# Editing an antibody Fv against stage III sporulation protein AG

The target, stage III sporulation protein AG from Eubacteriales (possibly a single domain): MSGNSCVSTEYERQLGKELAEILEQMEGVGAVKVMLTLSEKKEGGSSFYESGNLPKVSGVLVVAQGGENPGIKQKILEAVEALFQIESHKISIVKKKP

The starting Fv: VH: QVQLQESGPGLVKPSETLSLTCTVSGFSDSTNYWHWVRQAPGKGLEWLGVISGGGRTNYNTPFTSRLTISVDTSKNQFSLKLSSVTAADTAVYYCARQRGLTIYHWGQGTLVTVSS VL: EIVLTQSPDFQSVTPKEKVTITCRASQSGFTLIHWYQQKPDQSPKLLIKHASFLVSGIPSRFSGSGSGTDFTLTINSLEAEDAATYYCQQGSLYSATFGQGTKLEIK

Structure prediction before any mutation:
């Protein structure tokens, strides 16, 4: 994100760094940087005890060496989805320059 | 240094509510997730649930009808209530602190015995 | 619900031997695994995070590996103080699940 970067909270920054470290362990993935944002879930729906009260990750940008490879991109996508339970359209994976 | 200490009654009668408090000291981070985990004598670790600092919870499925986890940020405490206990709920109860995706810190644990 | 199955359940080992403990996740796809050591009457202690990251202060004889559904904790040249029960734990932002544990005893 050039010139229009989000200002992340310290927690979002630290969570992004942790995700980067995890992704860097994946075969074919080099250096990684992650930006992510959290949002509060609207409480309430139709049930009085909902497990969805935890903050949701609202968007993830992964900048990764190897992220241009379709197979690697799919593995990164699957990892982010598993860790944060978010839909693929909220995840963007792009190539990281050396 | 973050430290966690469980407290509460060590003996609870069957059918009553088990109630524990975890007191957190050295708390300096902006956002954490707080867990309860238990271990029956001679058995493995069993995750009960998690609460965020904002009071949002997620419970392990077998406990959703009996378990309540709450937080009191003014006292740096979070609490466990487990209703309708039986002998099967006899265990060492741990509180634990998650930062990001990893649980780093554990309390010393407190034994709760469910007996008449 | 994800289930983590460790192998073996129990192992009696001689000092200085190499020990391997495995953890298998019941669901395919990505699994984030951490490893914990628990000595008798003590709290669990984090050894390895993110499958393979050795936590500061943990002896270098401990290592972790694996991806997908199959993960391994290795102790190179076992020490007597390593007698403990070892747990793998699947993590996410919202939950945790533990394996059933592997008890190591020293002969």
């Amino acid at each position: 994100m050039s010139g229009n970067s989000c200002v992340s909270t310290e927690y979002e920054r630290q969570l992004g760094k942790e995700l980067a470290e995890i992704l860097e362990q994946m075969e074919g993935v080099g250096a990684v940087k992650v930006m992510l944002t959290l949002s509060e879930k609207k409480e309430g729906g139709s049930s009085f005890y909902e497990s969805g009260n935890l903050p949701k990750v609202s968007g993830v940008l992964v900048v990764a060496q190897g992220g241009e490879n379709p197979g690697i991109k799919q593995k990164i996508l699957e990892a982010v989805e598993a860790l944060f339970q978010i839909e693929s359209h909220k995840i963007s994976i792009v190539k990281k320059k050396p | 240094q973050v430290q966690l200490q469980e407290s509460g009654p060590g003996l609870v009668k069957p059918s009553e509510t088990l109630s524990l408090t975890c007191t957190v000291s050295g708390f300096s981070d902006s956002t954490n997730y707080w867990h309860w985990v238990r271990q029956a004598p001679g058995k493995g670790l069993e995750w009960l649930g998690v609460i965020s600092g904002g009071g949002r919870t997620n419970y392990n499925t077998p406990f959703t009808s009996r378990l309540t986890i709450s937080v009191d940020t003014s006292k740096n405490q979070f609490s466990l209530k487990l209703s309708s206990v039986t002998a099967a709920d006899t265990a060492v109860y741990y509180c634990a602190r998650q930062r990001g995706l990893t649980i780093y810190h554990w309390g010393q644990g407190t034994l709760v015995t469910v007996s008449s | 619900e994800i289930v983590l199955t460790q192998s073996p359940d129990f192992q009696s080992v001689t000092p200085k031997e190499k020990v391997t403990i495995t953890c298998r996740a019941s669901q395919s796809g990505f699994t984030l695994i951490h490893w914990y050591q628990q000595k008798p009457d003590q709290s669990p202690k984090l050894l390895i995070k993110h499958a393979s990251f050795l936590v500061s202060g943990i002896p270098s004889r401990f290592s972790g590996s694996g991806s997908g559904t199959d993960f391994t904790l290795t102790i190179n040249s076992l020490e007597a103080e390593d007698a403990a029960t070892y747990y793998c734990q699947q993590g996410s932002l919202y939950s945790a699940t533990f394996g059933q544990g592997t008890k190591l005893e020293i002969k």

Binder residues are marked HC (heavy chain) or LC (light chain), and unmarked residues belong to the target. Numbering is sequential along each chain. Every structure described here, and every gain, loss or lack of change in binding, was computed rather than measured.

The site centred on a hydrophobic helical surface formed by L15, I22, A79, A82, L83 and F84. Beside it lay the polar E18, E21 and Q25, and a loop carrying L54 and P55. The starting Fv covered the hydrophobic surface with CDR-H3, CDR-L1 and CDR-L3, while CDR-L2 met the polar edge and CDR-H2 the loop. Each variant was built on and compared with the reference, meaning the best design so far.

## LC S92->N

LC S92->N, in CDR-L3, was predicted to improve binding and became the reference. Both serine and asparagine rested against L83, but the pose shifted and HC R56 lost its contact with N53. The longer polar side chain may have fitted better, although the contacts gave no clear reason.

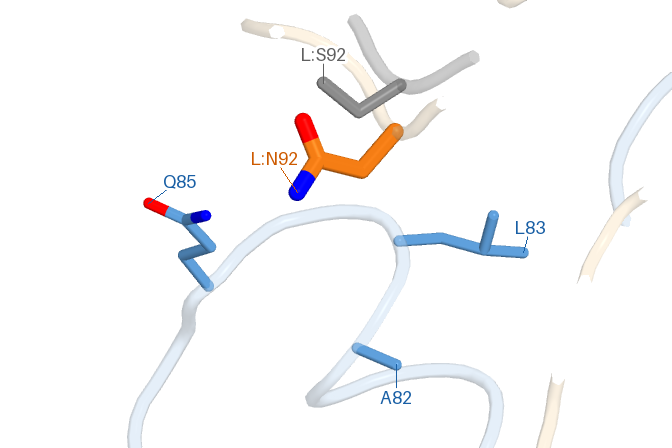
LC S92->N near target A82, L83 and Q85, with the old side chain gray, the new one orange and target residues blue. Only one of the repeated predictions is pictured each time, with dashes for its possible hydrogen bonds; some don't hold up in repeat predictions, and the text doesn't count them.

## LC N92->F

With LC N92->F, predicted binding was far weaker. Asparagine had lain against L83, whereas the phenylalanine variant could not be placed reliably on the target. The ring was perhaps too bulky for this spot, despite its hydrophobic neighbour.

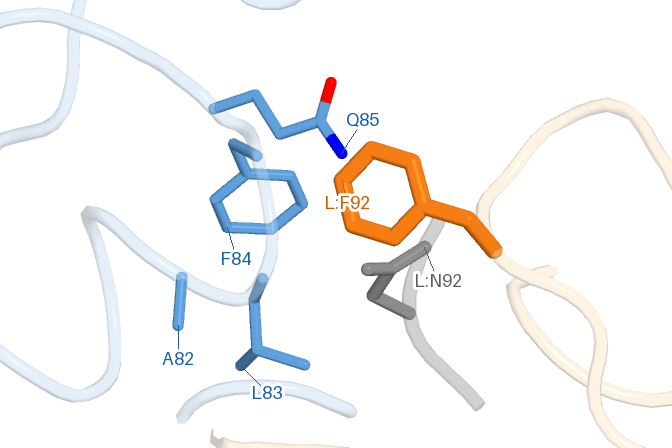
LC N92->F beside target A82, L83, F84 and Q85.

## HC L101->R

HC L101->R, in CDR-H3, was predicted to impair binding severely. Leucine had packed against E18, L83 and F84, with a hydrogen bond from its backbone to E18. Arginine gave no dependable model of the complex, probably because the nearby glutamate could not offset burying a long, charged side chain.

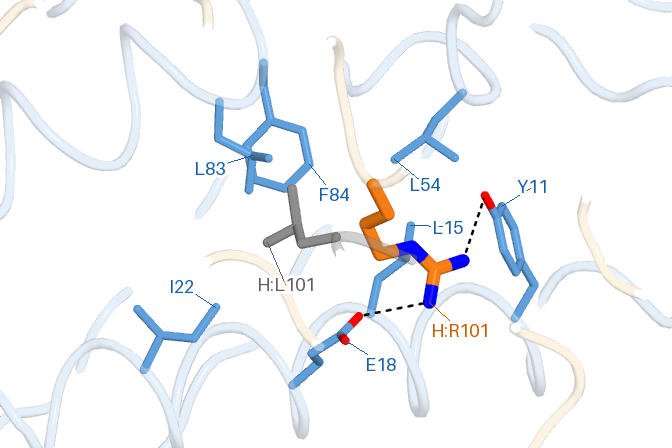
HC L101->R among target L15, E18, I22, L83 and F84.

## HC Y33->V

Predicted binding was about the same after HC Y33->V, so the reference kept tyrosine. This CDR-H1 ring had only grazed Y11 and P55, and valine made no consistent contact. There was apparently little to lose in this pose.

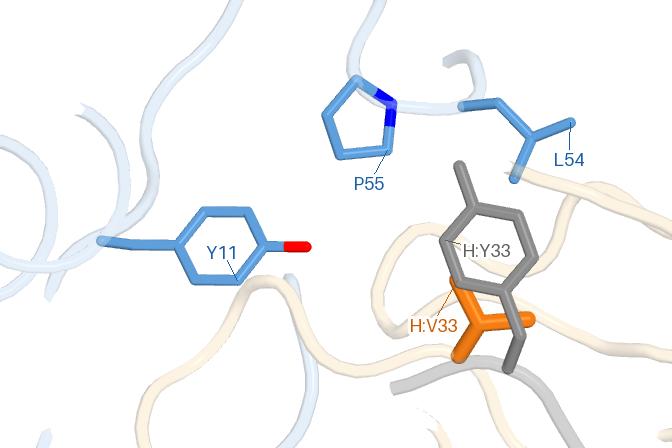
HC Y33->V near target Y11, L54 and P55.

## HC L101->K

HC L101->K made predicted binding much weaker. Leucine's packing against E18, L83 and F84 gave way to an uncertain placement of the whole Fv. As with arginine, a positive charge seemed poorly suited to these largely nonpolar surroundings.

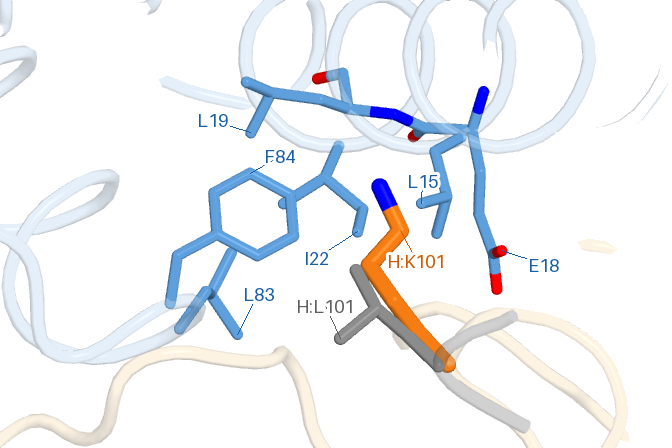
HC L101->K, laid onto the earlier design's pose, with target L15, E18, L19, I22, L83 and F84.

## LC L32->I

In CDR-L1, LC L32->I was predicted to impair binding. Leucine had spanned I22 and L83, but isoleucine only brushed L83, and HC R56 also came away from L54. Since the two are isomers, shape was the likely cause: isoleucine branches nearer the backbone and carries less bulk at its tip.

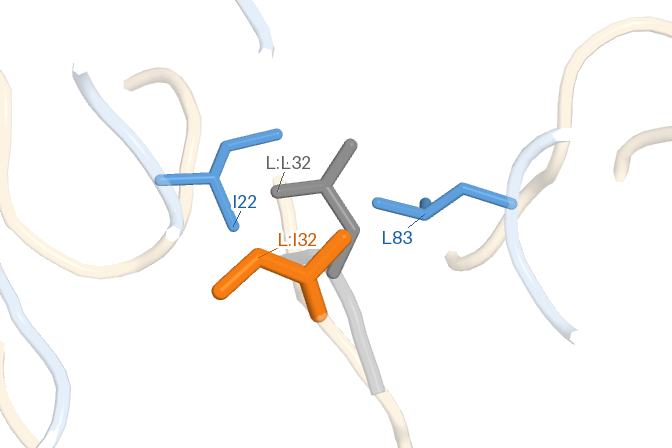
LC L32->I beside target I22 and L83.

## HC T102->N

HC T102->N left predicted binding essentially unchanged and was not kept. The CDR-H3 threonine's hydrogen bond to E18 became a glancing contact, and HC L101 lost its packing on F84. New contacts of HC V71 with Y49 and LC F30 with A82 may have compensated.

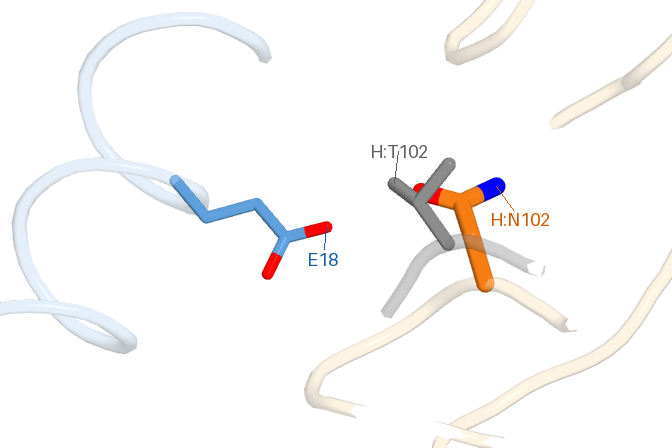
HC T102->N next to target E18.

## LC L93->V

Predicted binding was weaker with LC L93->V. Both side chains met F84, the hydrogen bond between this CDR-L3 backbone and that of L83 survived, and LC F30 even gained A82. The contacts therefore did not explain the loss, though the smaller valine may have filled the space less well.

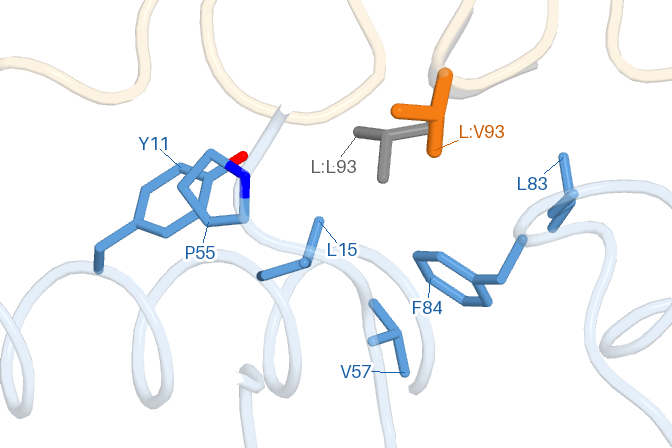
LC L93->V among target L15, V57, L83 and F84.

## HC G54->R

HC G54->R, in CDR-H2, had little effect on predicted binding, and the reference stood. Glycine had skimmed L54, and arginine only skimmed E43 and P55, while LC F30 picked up A82. The position seemed peripheral enough to accept a large side chain without using it.

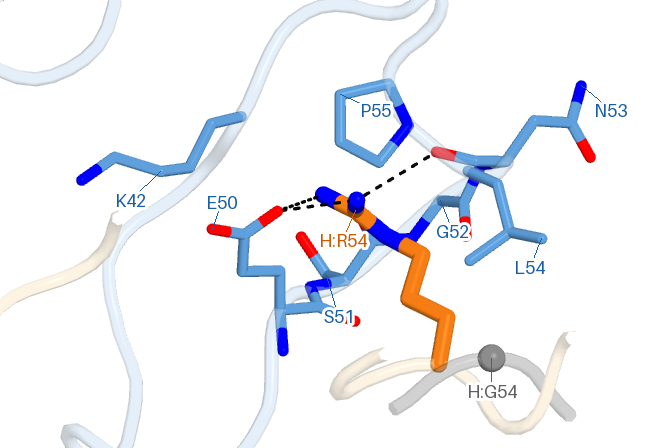
HC G54->R near target K42 and the stretch from E50 to P55.

## HC L101->H

A large loss of predicted binding followed HC L101->H. No trustworthy arrangement replaced the one in which leucine met E18, L83 and F84. Histidine is mostly neutral, which suggested that polarity or shape could cause trouble here even without a full charge.

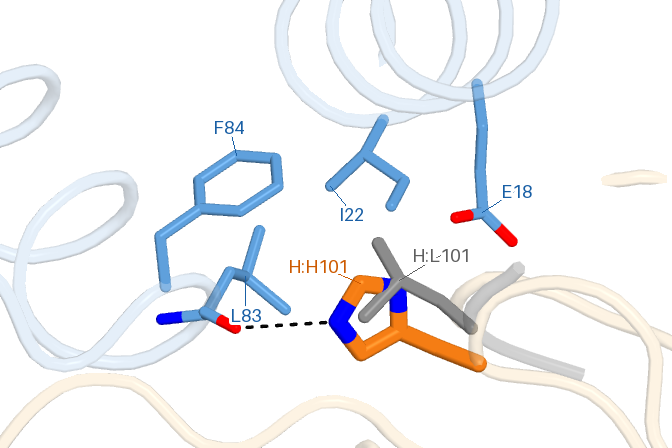
HC L101->H with target E18, I22, L83 and F84.

## LC L93->I

LC L93->I was predicted to bind about as well as the reference and was not adopted. Isoleucine kept the backbone hydrogen bond with L83 and the packing on F84, and also reached L15. The pose shifted, bringing HC R56 against N53 and P55 with a hydrogen bond to the N53 backbone. Set beside valine, this suggested that volume mattered more than branching here.

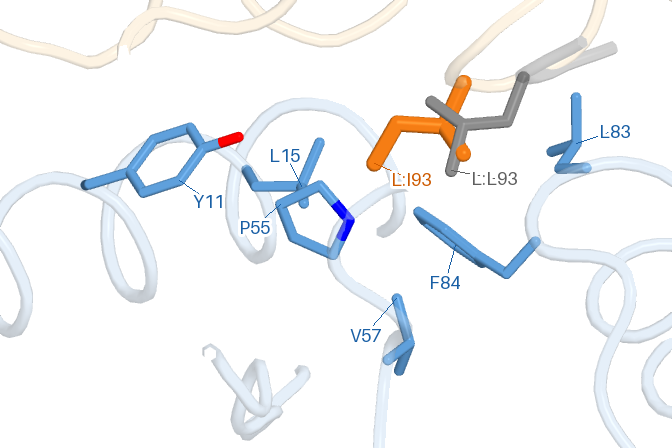
LC L93->I among target L15, P55, L83 and F84.

## LC Y94->F

Removing a CDR-L3 hydroxyl with LC Y94->F weakened predicted binding. Tyrosine had lain against F84 and Q85, whereas phenylalanine held no lasting contact in a shifted pose, although LC F30 gained A82. The hydroxyl may have helped seat the ring, but the tyrosine's hydrogen bond to the P55 backbone, seen at the start, was absent from this reference.

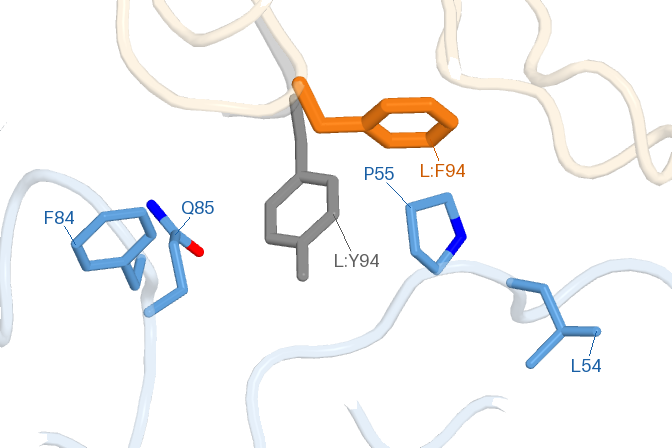
LC Y94->F near target L54, P55, F84 and Q85.

## LC F53->R

With LC F53->R, in CDR-L2, predicted binding was stronger, and the edit joined LC N92 in the reference. Phenylalanine had leaned on E21 and Q25. Arginine gave up Q25 but still packed against E21 and formed a salt bridge with it. A complementary charge probably suited this polar edge better than an aromatic ring.

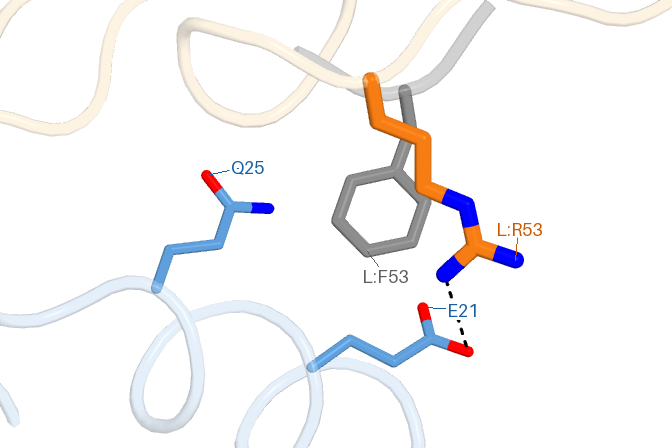
LC F53->R beside target E21 and Q25.

## HC R56->G

HC R56->G was predicted to improve binding and was carried forward. The CDR-H2 arginine had packed against L54, while glycine only brushed G52, N53 and L54. Meanwhile HC Y33 settled onto P55, and LC Y94 regained its hydrogen bond to the P55 backbone. Removing the long side chain may have let the target loop sit better against both tyrosines.

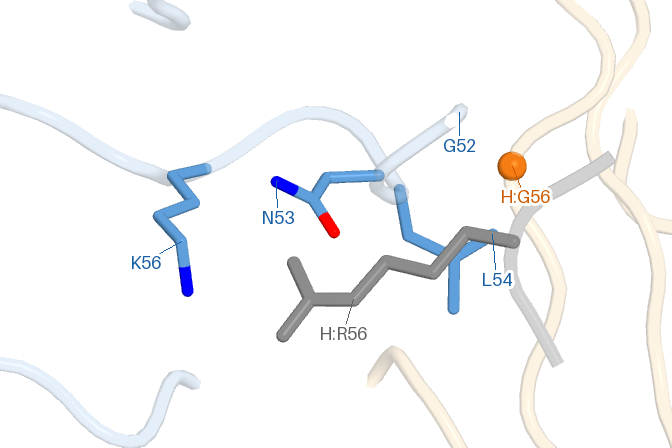
HC R56->G near target G52, N53, L54 and K56.

## LC F30->G

Predicted binding became far weaker with LC F30->G. The CDR-L1 ring had covered I22, A79, A82 and L83, whereas glycine scarcely reached A79, and the pose moved. Losing that broad hydrophobic contact was the likely cause.

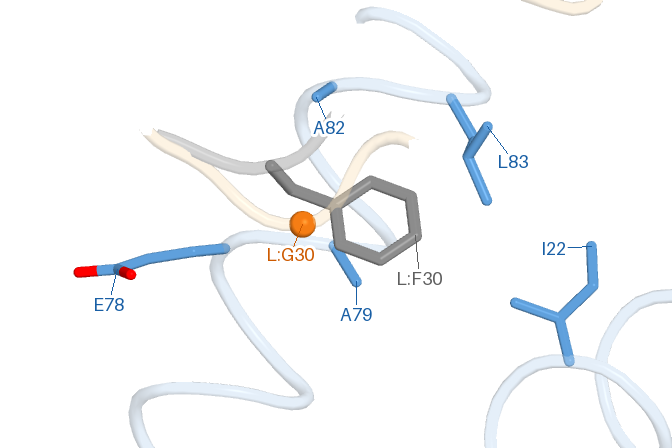
LC F30->G with target I22, E78, A79, A82 and L83.

## HC T57->V

HC T57->V made no appreciable difference to predicted binding and was left out. This CDR-H2 threonine had lightly touched G52 and L54, and the similarly shaped valine added only a faint contact with N53. HC Y33 lost its packing on P55 at no evident cost.

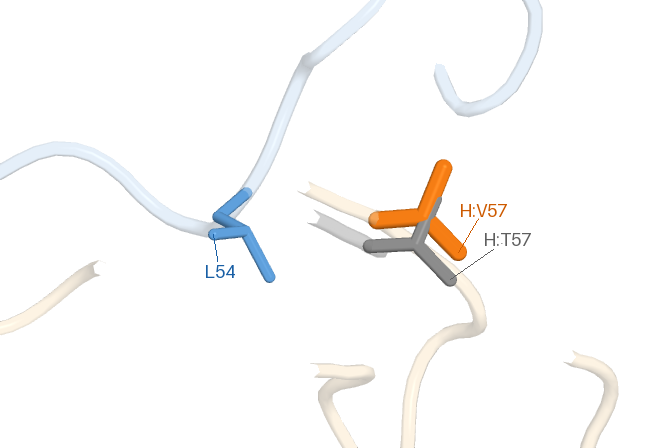
HC T57->V next to target L54.

## HC L101->S

HC L101->S was predicted to impair binding greatly. Serine kept the backbone hydrogen bond to E18 and added one from its side chain, but leucine's packing on L15, E18, L83 and F84 disappeared. HC Y33 also lost P55, and LC F30 lost I22. LC Y94 gained K56 and moved its hydrogen bond from the backbone of P55 to that of F84. An extra polar bond apparently could not replace the hydrophobic packing.

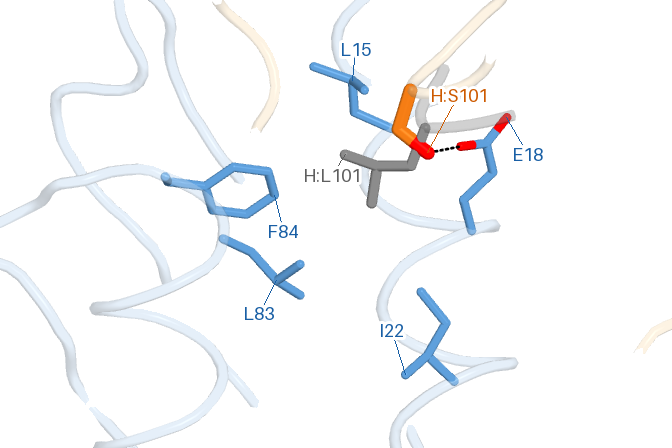
HC L101->S among target L15, E18, I22, L83 and F84.

## LC S92->N / LC F53->R / HC R56->G

The best design combined LC S92->N / LC F53->R / HC R56->G. Its predicted binding was far stronger than that of the starting Fv, and its interface was modelled with confidence.

Its sequence: VH: QVQLQESGPGLVKPSETLSLTCTVSGFSDSTNYWHWVRQAPGKGLEWLGVISGGGGTNYNTPFTSRLTISVDTSKNQFSLKLSSVTAADTAVYYCARQRGLTIYHWGQGTLVTVSS VL: EIVLTQSPDFQSVTPKEKVTITCRASQSGFTLIHWYQQKPDQSPKLLIKHASRLVSGIPSRFSGSGSGTDFTLTINSLEAEDAATYYCQQGNLYSATFGQGTKLEIK

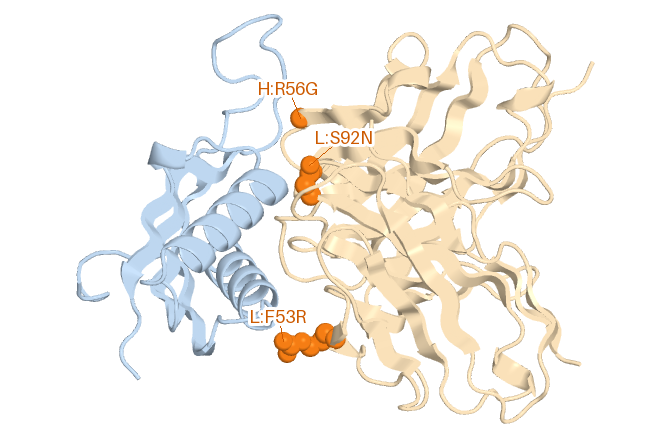
The final complex, with the target pale blue, the binder pale orange and the side chains that differ from the start as orange spheres.

## What the target wants from a binder

The predictions favored well-fitted hydrophobic side chains over the helical surface: HC L101 against L15, L83 and F84, and the LC F30 ring across I22, A79, A82 and L83. Around them, they preferred leucine at LC 32, leucine or isoleucine at LC 93, tyrosine at LC 94 and asparagine at LC 92.

At the polar edge, the final model had HC T102, LC H50 and the HC L101 backbone hydrogen-bonded to E18, and LC S52 to Q25. Arginine was favored at LC 53, although its salt bridge to E21 was not among the final contacts. Beside the target loop, glycine was preferred to arginine at HC 56. The single edits tried at HC 33, 54, 57 and 102 were neutral.

The predictions argued most strongly against charged or polar residues at HC 101, removing the side chain at LC 30, and a bulky ring at LC 92. They also disfavored three seemingly conservative changes: moving the branch at LC 32, shortening LC 93 and dropping the hydroxyl at LC 94.